Substitutions in an antibody against a Ferrovibrio heavy metal-associated domain

The target, a heavy metal-associated domain-containing protein from Ferrovibrio sp., reads: MLRIFVQNMTCGGCEKKIREGLSGIAGVEGVTVDRSQKRVHVVGPATEEEVIEIIKALGFSAEVLPARGSD

The starting antibody Fv reads: VH: EVQLLESGGGLVQPGGSLRLSCAASGFTFRYYDMSWVRQAPGKGLEWVSAISSKKGKTYYADSVKGRFTISRDNSKNTLYLQMNSLRAEDTAVYYCAKFDGKIPAFDFWGQGTLVTVSS VL: DIVMTQSPDSLAVSLGERATINCKSSQSLLYDILDVNLLAWYQQKPGQPPKLLIYWASNRASGVPDRFSGSGSGTDFTLTISSLQAEDVAVYYCQQGYSIPFTFGQGTKVEIK

This is the structural model for those sequences.
Amino acid sequence: MLRIFVQNMTCGGCEKKIREGLSGIAGVEGVTVDRSQKRVHVVGPATEEEVIEIIKALGFSAEVLPARGSD
Amino acid sequence: EVQLLESGGGLVQPGGSLRLSCAASGFTFRYYDMSWVRQAPGKGLEWVSAISSKKGKTYYADSVKGRFTISRDNSKNTLYLQMNSLRAEDTAVYYCAKFDGKIPAFDFWGQGTLVTVSS
Amino acid sequence: DIVMTQSPDSLAVSLGERATINCKSSQSLLYDILDVNLLAWYQQKPGQPPKLLIYWASNRASGVPDRFSGSGSGTDFTLTISSLQAEDVAVYYCQQGYSIPFTFGQGTKVEIK
Repeated sequence: MLRIFVQNMTCGGCEKKIREGLSGIAGVEGVTVDRSQKRVHVVGPATEEEVIEIIKALGFSAEVLPARGSD
Repeated sequence: EVQLLESGGGLVQPGGSLRLSCAASGFTFRYYDMSWVRQAPGKGLEWVSAISSKKGKTYYADSVKGRFTISRDNSKNTLYLQMNSLRAEDTAVYYCAKFDGKIPAFDFWGQGTLVTVSS
Repeated sequence: DIVMTQSPDSLAVSLGERATINCKSSQSLLYDILDVNLLAWYQQKPGQPPKLLIYWASNRASGVPDRFSGSGSGTDFTLTISSLQAEDVAVYYCQQGYSIPFTFGQGTKVEIK
């Protein structure tokens, strides 16, 4: 699972953009967006580089969070 | 490194058949939609067919529908194009192309294989 | 089908000068959900397959030099080569990714003057 912090994900339209953009990536099996925590979780073997590239191309920042349990 | 290698082109008479293959490597083949795109000599690019990674749905240009069949074997990382009832207008270089659905565009292409349909 | 029309069909540009290629689609390529235009540009050098340069009208693909840029929205798009190099001699194609069948412009041949 890939966990990403998106600092400028502040609106409902932002959540929809990120979800739709990432769902088009090959190997993505699931996308979870938490706007209140500004976090995006990507399930599946999609590459970190490709996910980051798309988030940035949509006009958002992207910072990969360390792998760990909850939070 | 993404690599796509087409084979199976050649000279065939009108009404004949050919089967093209494309060996893929350098990416997880089963996750990506794949396409054939052709280019007649000295002409532009024409999308021919696509096969989705999910559910294996197939799509065809009207010019080839009913004559061509796209398929894939994910265990062999191979894309196929069965071409039947070939016509002179099918003469082209046939490219295997990896389709990136998020952008949507063809981000990697093979070197192509020439199909010549001539009486 | 979405018709893609490029202009000019060919152009000759001096080394180091700007080359500008236009592409017009028969309908809008704007994907409202993502606020991106589903337009790609390709370079095809003699004897080689096409190579993706630009996606979403203005995003450079990995490894594409900064001198290539894309702009435009809706139905009108432009590829610009800011300082033409010898290795940029090629045919350039635009392609719409909005709907099947995916269609390409007729190509624009760029040569050194």

The site we follow spans two target helices, one bearing Lys17, Glu20, Gly21 and Gly24, the other Glu50, Glu53, Ile54, Ala57 and Leu58, plus loop residues Ile25, Ala26, Gly27 and Pro45. Every structure and outcome here is computed, not measured. Numbering runs sequentially along each chain, and the baseline is the best design so far, initially one that the model cannot place confidently.

Variant 1. We begin with heavy-chain p.Lys102Arg in CDR-H3 and light-chain p.Ile33Thr in CDR-L1, neither with known contacts. The pair comes out behind in the prediction. Its placement is also uncertain, so contacts offer no explanation.

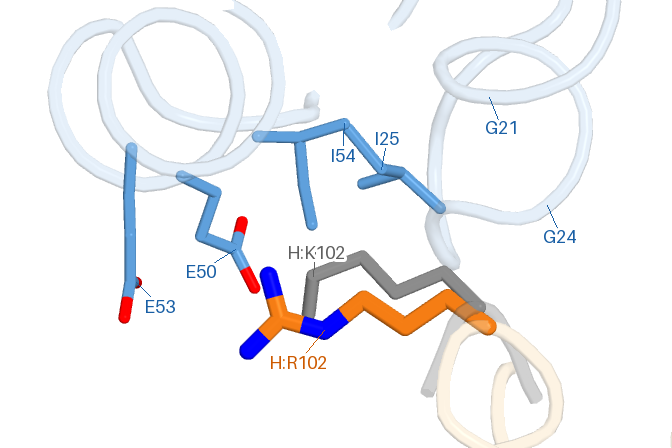
Heavy-chain p.Lys102Arg (old side chain gray, new orange) with target Gly21, Gly24, Ile25 and Ile54 (blue). Each close-up shows one of several predicted models, with close polar atoms joined by dashes; the text follows the consensus of the predictions, so the two can differ.

Variant 2. From the same unplaced start, we try heavy-chain p.Asp100Asn/p.Lys102Arg. By the model, this is more likely to bind, and it becomes the baseline. Asn100 hydrogen-bonds to target Glu50, while Arg102 bonds to the target's Glu20 backbone and lies against Gly21, Gly24, Ile25 and Ile54. Removing a negative charge near Glu50 plausibly helps, though neither substitution is tested alone.

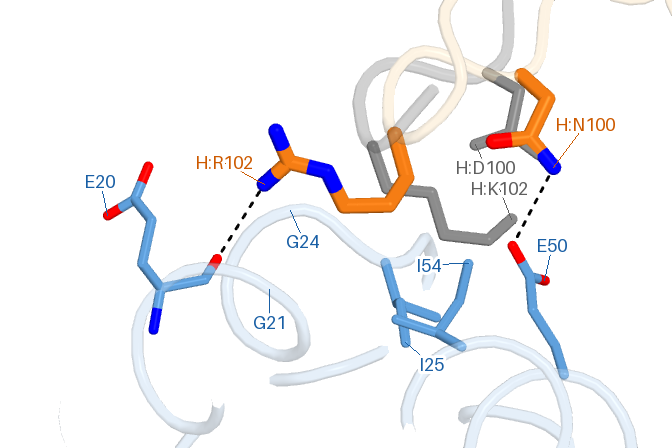
Heavy-chain p.Asp100Asn/p.Lys102Arg with target Glu20, Gly21, Gly24 and Glu50.

Variant 3. Next is light-chain p.Leu34Trp/p.Trp56Tyr. Leu34 nestles against target Lys17, Glu20, Gly21 and Leu58; Trp56, in CDR-L2, covers target Ile54, Ala57 and Leu58. The prediction puts this far behind. No reliable placement survives, perhaps because one side chain crowds the helices or the other covers less hydrophobic surface.

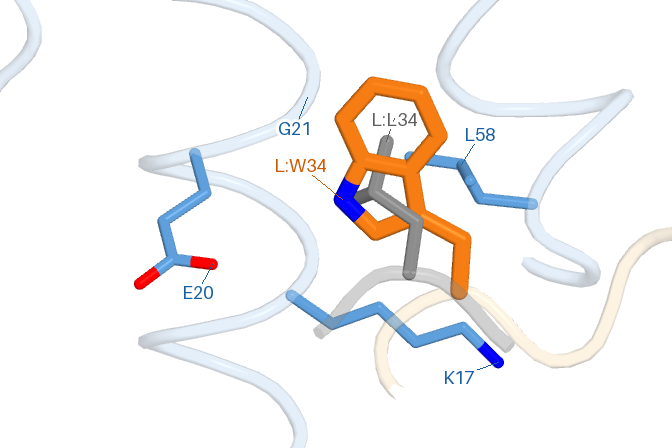
Light-chain p.Leu34Trp with target Lys17, Glu20, Gly21 and Leu58.

Variant 4. Heavy-chain p.Tyr31Gln replaces a CDR-H1 ring resting on target Pro45, while light-chain p.Leu34Thr shortens that same leucine. Binding is far less likely, by the model. The complex becomes uncertain; both substitutions trade nonpolar surface for polar groups, and either could be responsible.

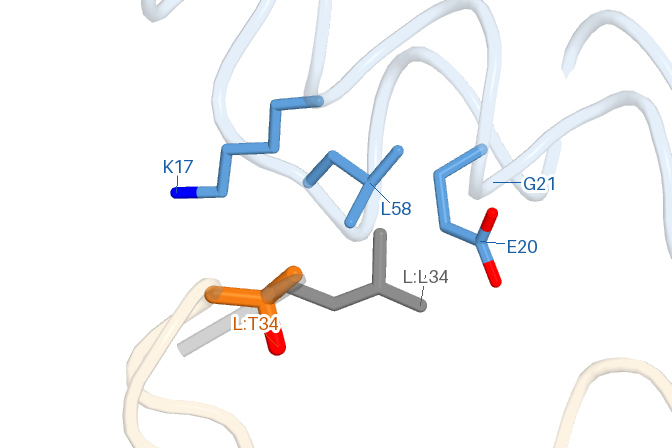
Light-chain p.Leu34Thr, overlaid on the earlier pose, with target Lys17, Glu20, Gly21 and Leu58.

Variant 5. Light-chain p.Leu34His alone changes the residue bridging target Gly21 and Leu58. It falls far behind in the prediction. This substitution suffices to unsettle the complex, suggesting that a flat, polar ring cannot reproduce leucine's fit.

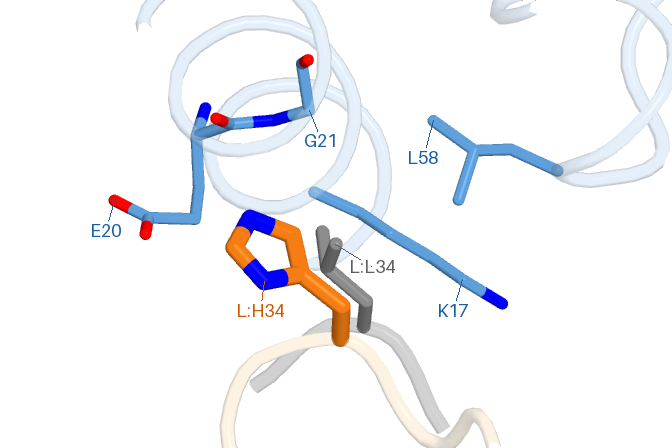
Light-chain p.Leu34His, overlaid on the earlier pose, with target Lys17, Glu20, Gly21 and Leu58.

Variant 6. In light-chain p.Leu30Val/p.Ile33Thr, the leucine has no consistent target contact and the isoleucine leans on target Glu20. The pair comes out ahead in the prediction and is carried forward. Val30 stays off the target and Thr33 still meets Glu20, so the contacts leave the gain unexplained.

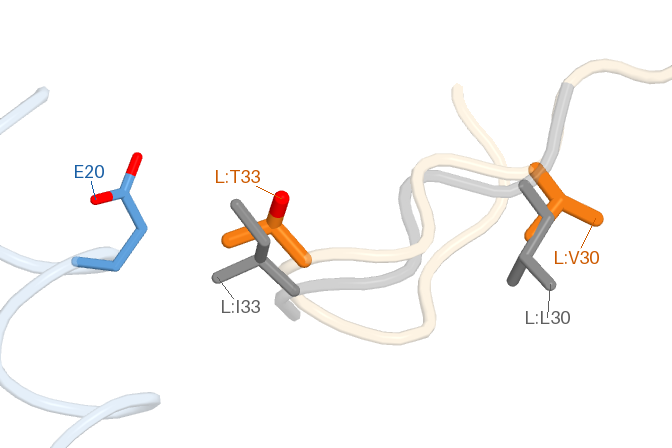
Light-chain p.Leu30Val/p.Ile33Thr with target Glu20.

Variant 7. Heavy-chain p.Tyr31Leu revisits the ring on target Pro45. The model finds this far more likely to bind, and we keep it. Leu31 touches both Gly27 and Pro45 of the target, and heavy-chain Tyr32 gains a hydrogen bond to target Glu50. The smaller, branched side chain probably seats the loop better.

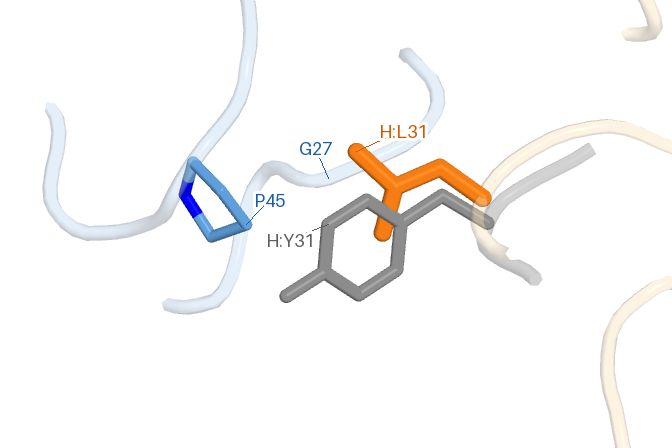
Heavy-chain p.Tyr31Leu with target Gly27 and Pro45.

Variant 8. Now take heavy-chain p.Arg30Pro/p.Tyr32Leu. Arg30 grazes target Pro45, while Tyr32 rests on target Ala26 and bonds to Glu50. In the prediction, the variant lands far behind. Its position is unresolved: leucine lacks the bonding hydroxyl, and proline may distort the loop.

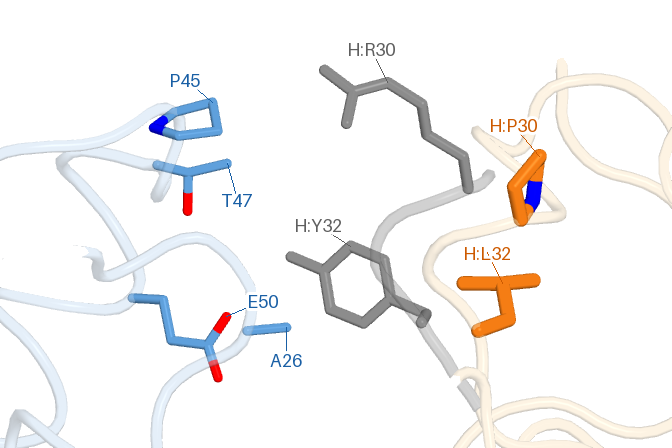
Heavy-chain p.Arg30Pro/p.Tyr32Leu with target Ala26, Pro45 and Glu50.

Variant 9. Light-chain p.Tyr31Asp replaces a hydrogen-bond partner of target Glu20. By the model, it is much less likely to bind. No dependable complex forms, presumably because aspartate is too short, cannot donate that bond and repels the glutamate.

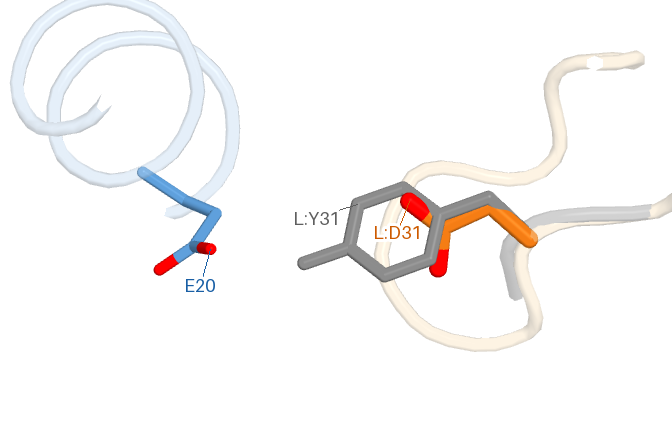
Light-chain p.Tyr31Asp, overlaid on the earlier pose, with target Glu20.

Variant 10. Light-chain p.Leu34Phe/p.Tyr55Arg changes the leucine between the target helices and a framework tyrosine that bonds to target Glu53 and lies against it and Ala57. This comes out far behind in the prediction. The model cannot settle on a pose; phenylalanine may be too bulky, or arginine may poorly replace the tyrosine ring.

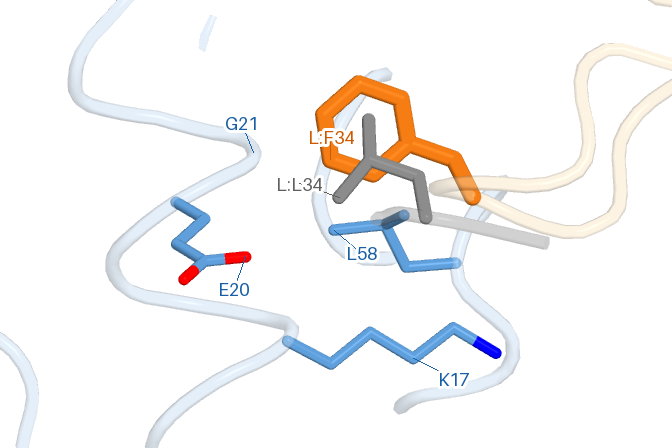
Light-chain p.Leu34Phe with target Lys17, Glu20, Gly21 and Leu58.

Variant 11. Heavy-chain p.Arg30Glu and light-chain p.Asp35Asn alter residues that only brush target Pro45 and Lys17, respectively. Modelled binding becomes far less likely. Neither replacement holds a target contact. Such faint contacts hardly explain the drop, though both charge changes could hurt: one adds acid facing an acidic site, the other removes acid near a lysine.

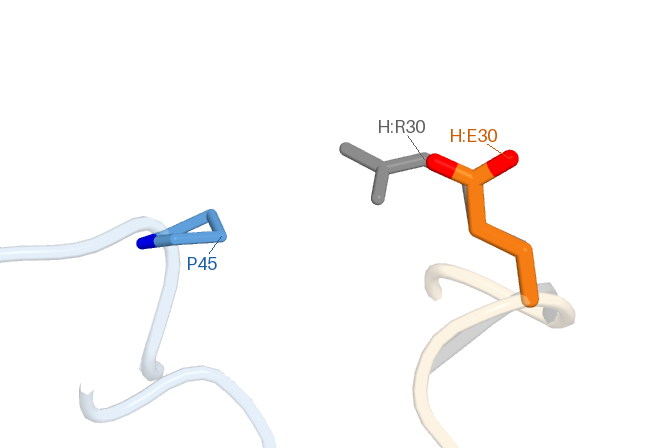
Heavy-chain p.Arg30Glu with target Pro45.

Variant 12. Heavy-chain p.Leu31His replaces the leucine on target Gly27 and Pro45. The prediction leaves it far behind. The antibody's placement turns uncertain, suggesting that this patch, which accommodated tyrosine and prefers leucine, suits histidine's more polar ring poorly.

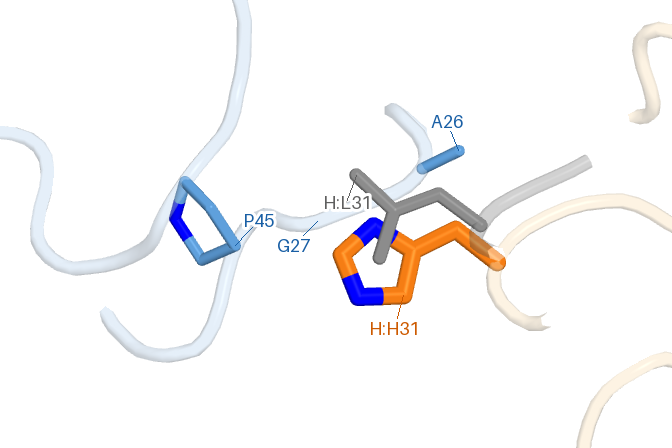
Heavy-chain p.Leu31His with target Ala26, Gly27 and Pro45.

Variant 13. Heavy-chain p.Arg102Leu replaces the arginine bonded to the target's Glu20 backbone, and light-chain p.Asn59Arg changes a CDR-L2 residue touching target Ala57. Together they are far less likely to bind, by the model. Leu102 retains target Gly21, Gly24 and Ile54 but loses Ile25 and the bond. Arg59 adds a bond to the Ala57 backbone, while light-chain Tyr55 stops packing against target Glu53. The losses apparently outweigh the gain.

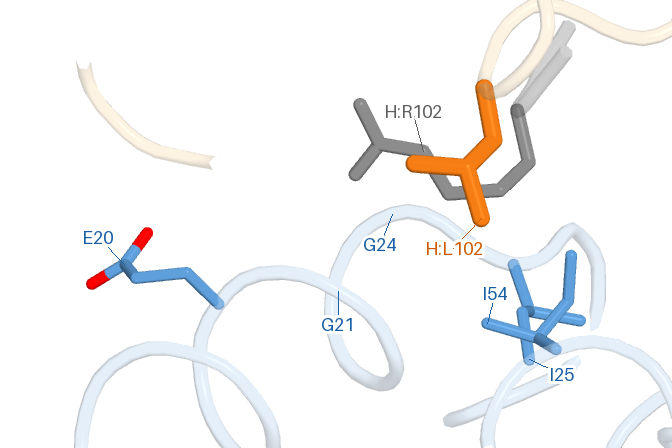
Heavy-chain p.Arg102Leu with target Glu20, Gly21, Gly24, Ile25 and Ile54.

Variant 14. Heavy-chain p.Leu31Phe and light-chain p.Leu34Glu replace the leucines on target Pro45 and Leu58, respectively. The combination trails far behind in the prediction. No convincing pose remains; glutamate beside target Glu20 is a plausible cause, though the phenylalanine may contribute.

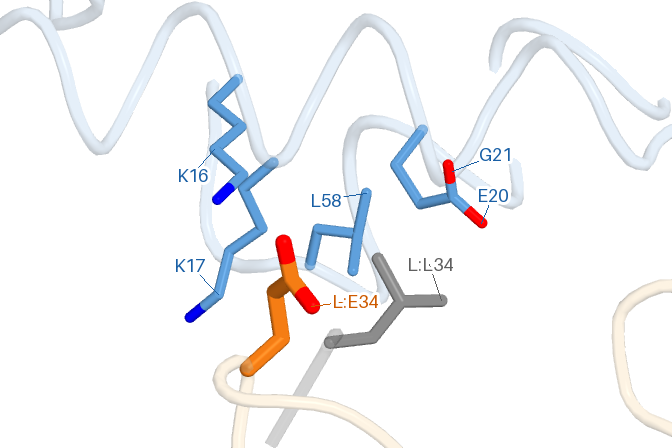
Light-chain p.Leu34Glu, overlaid on the earlier pose, with target Lys17, Glu20 and Leu58.

Variant 15. The same leucines, with those same contacts, undergo heavy-chain p.Leu31His and light-chain p.Leu34Asn. The model makes binding far less likely. Placement is again uncertain, but the histidine did that alone, so we learn little about asparagine.

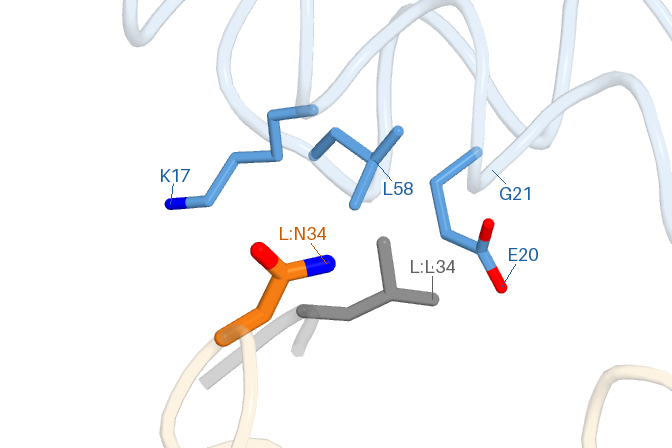
Light-chain p.Leu34Asn, overlaid on the earlier pose, with target Lys17, Glu20, Gly21 and Leu58.

Variant 16. Heavy-chain p.Asn100Arg changes a residue hydrogen-bonded to target Glu50. It comes out ahead in the prediction and becomes the baseline. Arg100 lies along Glu50 and forms salt bridges to it and target Glu53, while heavy-chain Arg102 gains one to target Glu20. A long, positive side chain evidently complements these neighboring acids.

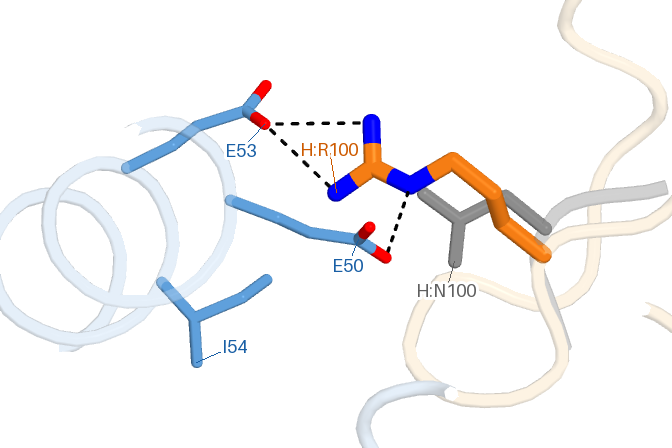
Heavy-chain p.Asn100Arg with target Glu50, Glu53 and Ile54.

Variant 17. Light-chain p.Asn59Trp enlarges the residue on target Ala57. It is much less likely to bind, by the model. Trp59 touches target Glu53, Lys56 and Ala57 and bonds to Glu53, but CDR-H3 pays. Heavy-chain Arg100 loses its packing on target Glu50, and Arg102 gives up target Gly21 and the Glu20 backbone bond while gaining a backbone bond to Gly24. The bulky ring probably shifts the whole fit.

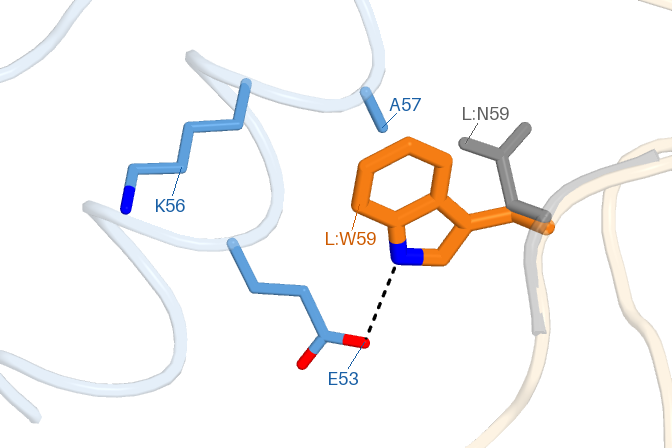
Light-chain p.Asn59Trp with target Glu53, Lys56 and Ala57.

Variant 18. Heavy-chain p.Lys54Gln alters a CDR-H2 residue with no lasting target contact. The prediction is about level, and the baseline stays. Glutamine makes no lasting contact either, which probably explains the indifference.

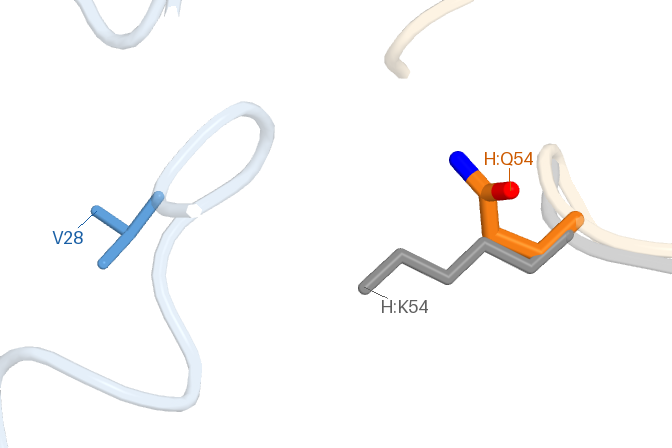
Heavy-chain p.Lys54Gln with target Val28.

The best design is variant 16, carrying heavy-chain p.Tyr31Leu/p.Asp100Arg/p.Lys102Arg and light-chain p.Leu30Val/p.Ile33Thr. It comes out far ahead of the start in the prediction, with a confidently modelled interface.

Its sequence reads: VH: EVQLLESGGGLVQPGGSLRLSCAASGFTFRLYDMSWVRQAPGKGLEWVSAISSKKGKTYYADSVKGRFTISRDNSKNTLYLQMNSLRAEDTAVYYCAKFRGRIPAFDFWGQGTLVTVSS VL: DIVMTQSPDSLAVSLGERATINCKSSQSLVYDTLDVNLLAWYQQKPGQPPKLLIYWASNRASGVPDRFSGSGSGTDFTLTISSLQAEDVAVYYCQQGYSIPFTFGQGTKVEIK

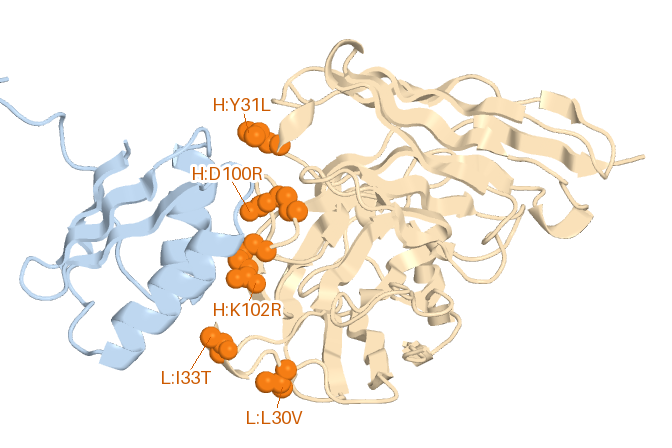
The whole final complex, with the target pale blue, the binder pale orange and side chains differing from the start as orange spheres.

So what does this target want? The predictions favor arginines at heavy-chain 100 and 102 to meet target Glu50, Glu53 and Glu20, with tyrosines at heavy-chain 32 and light-chain 31 and 55 hydrogen-bonding to those same acids. They favor leucine at heavy-chain 31, on the target's Gly27 and Pro45, and at light-chain 34, between the helices. The favored design also keeps light-chain Trp56 over target Ile54, Ala57 and Leu58, with modest side chains at light-chain 33 and 59, although several of these positions were changed only in pairs.

The predictions argue against acids facing the target's glutamates, histidine in place of either leucine, and bulk at light-chain 59, where new contacts come at the expense of established ones.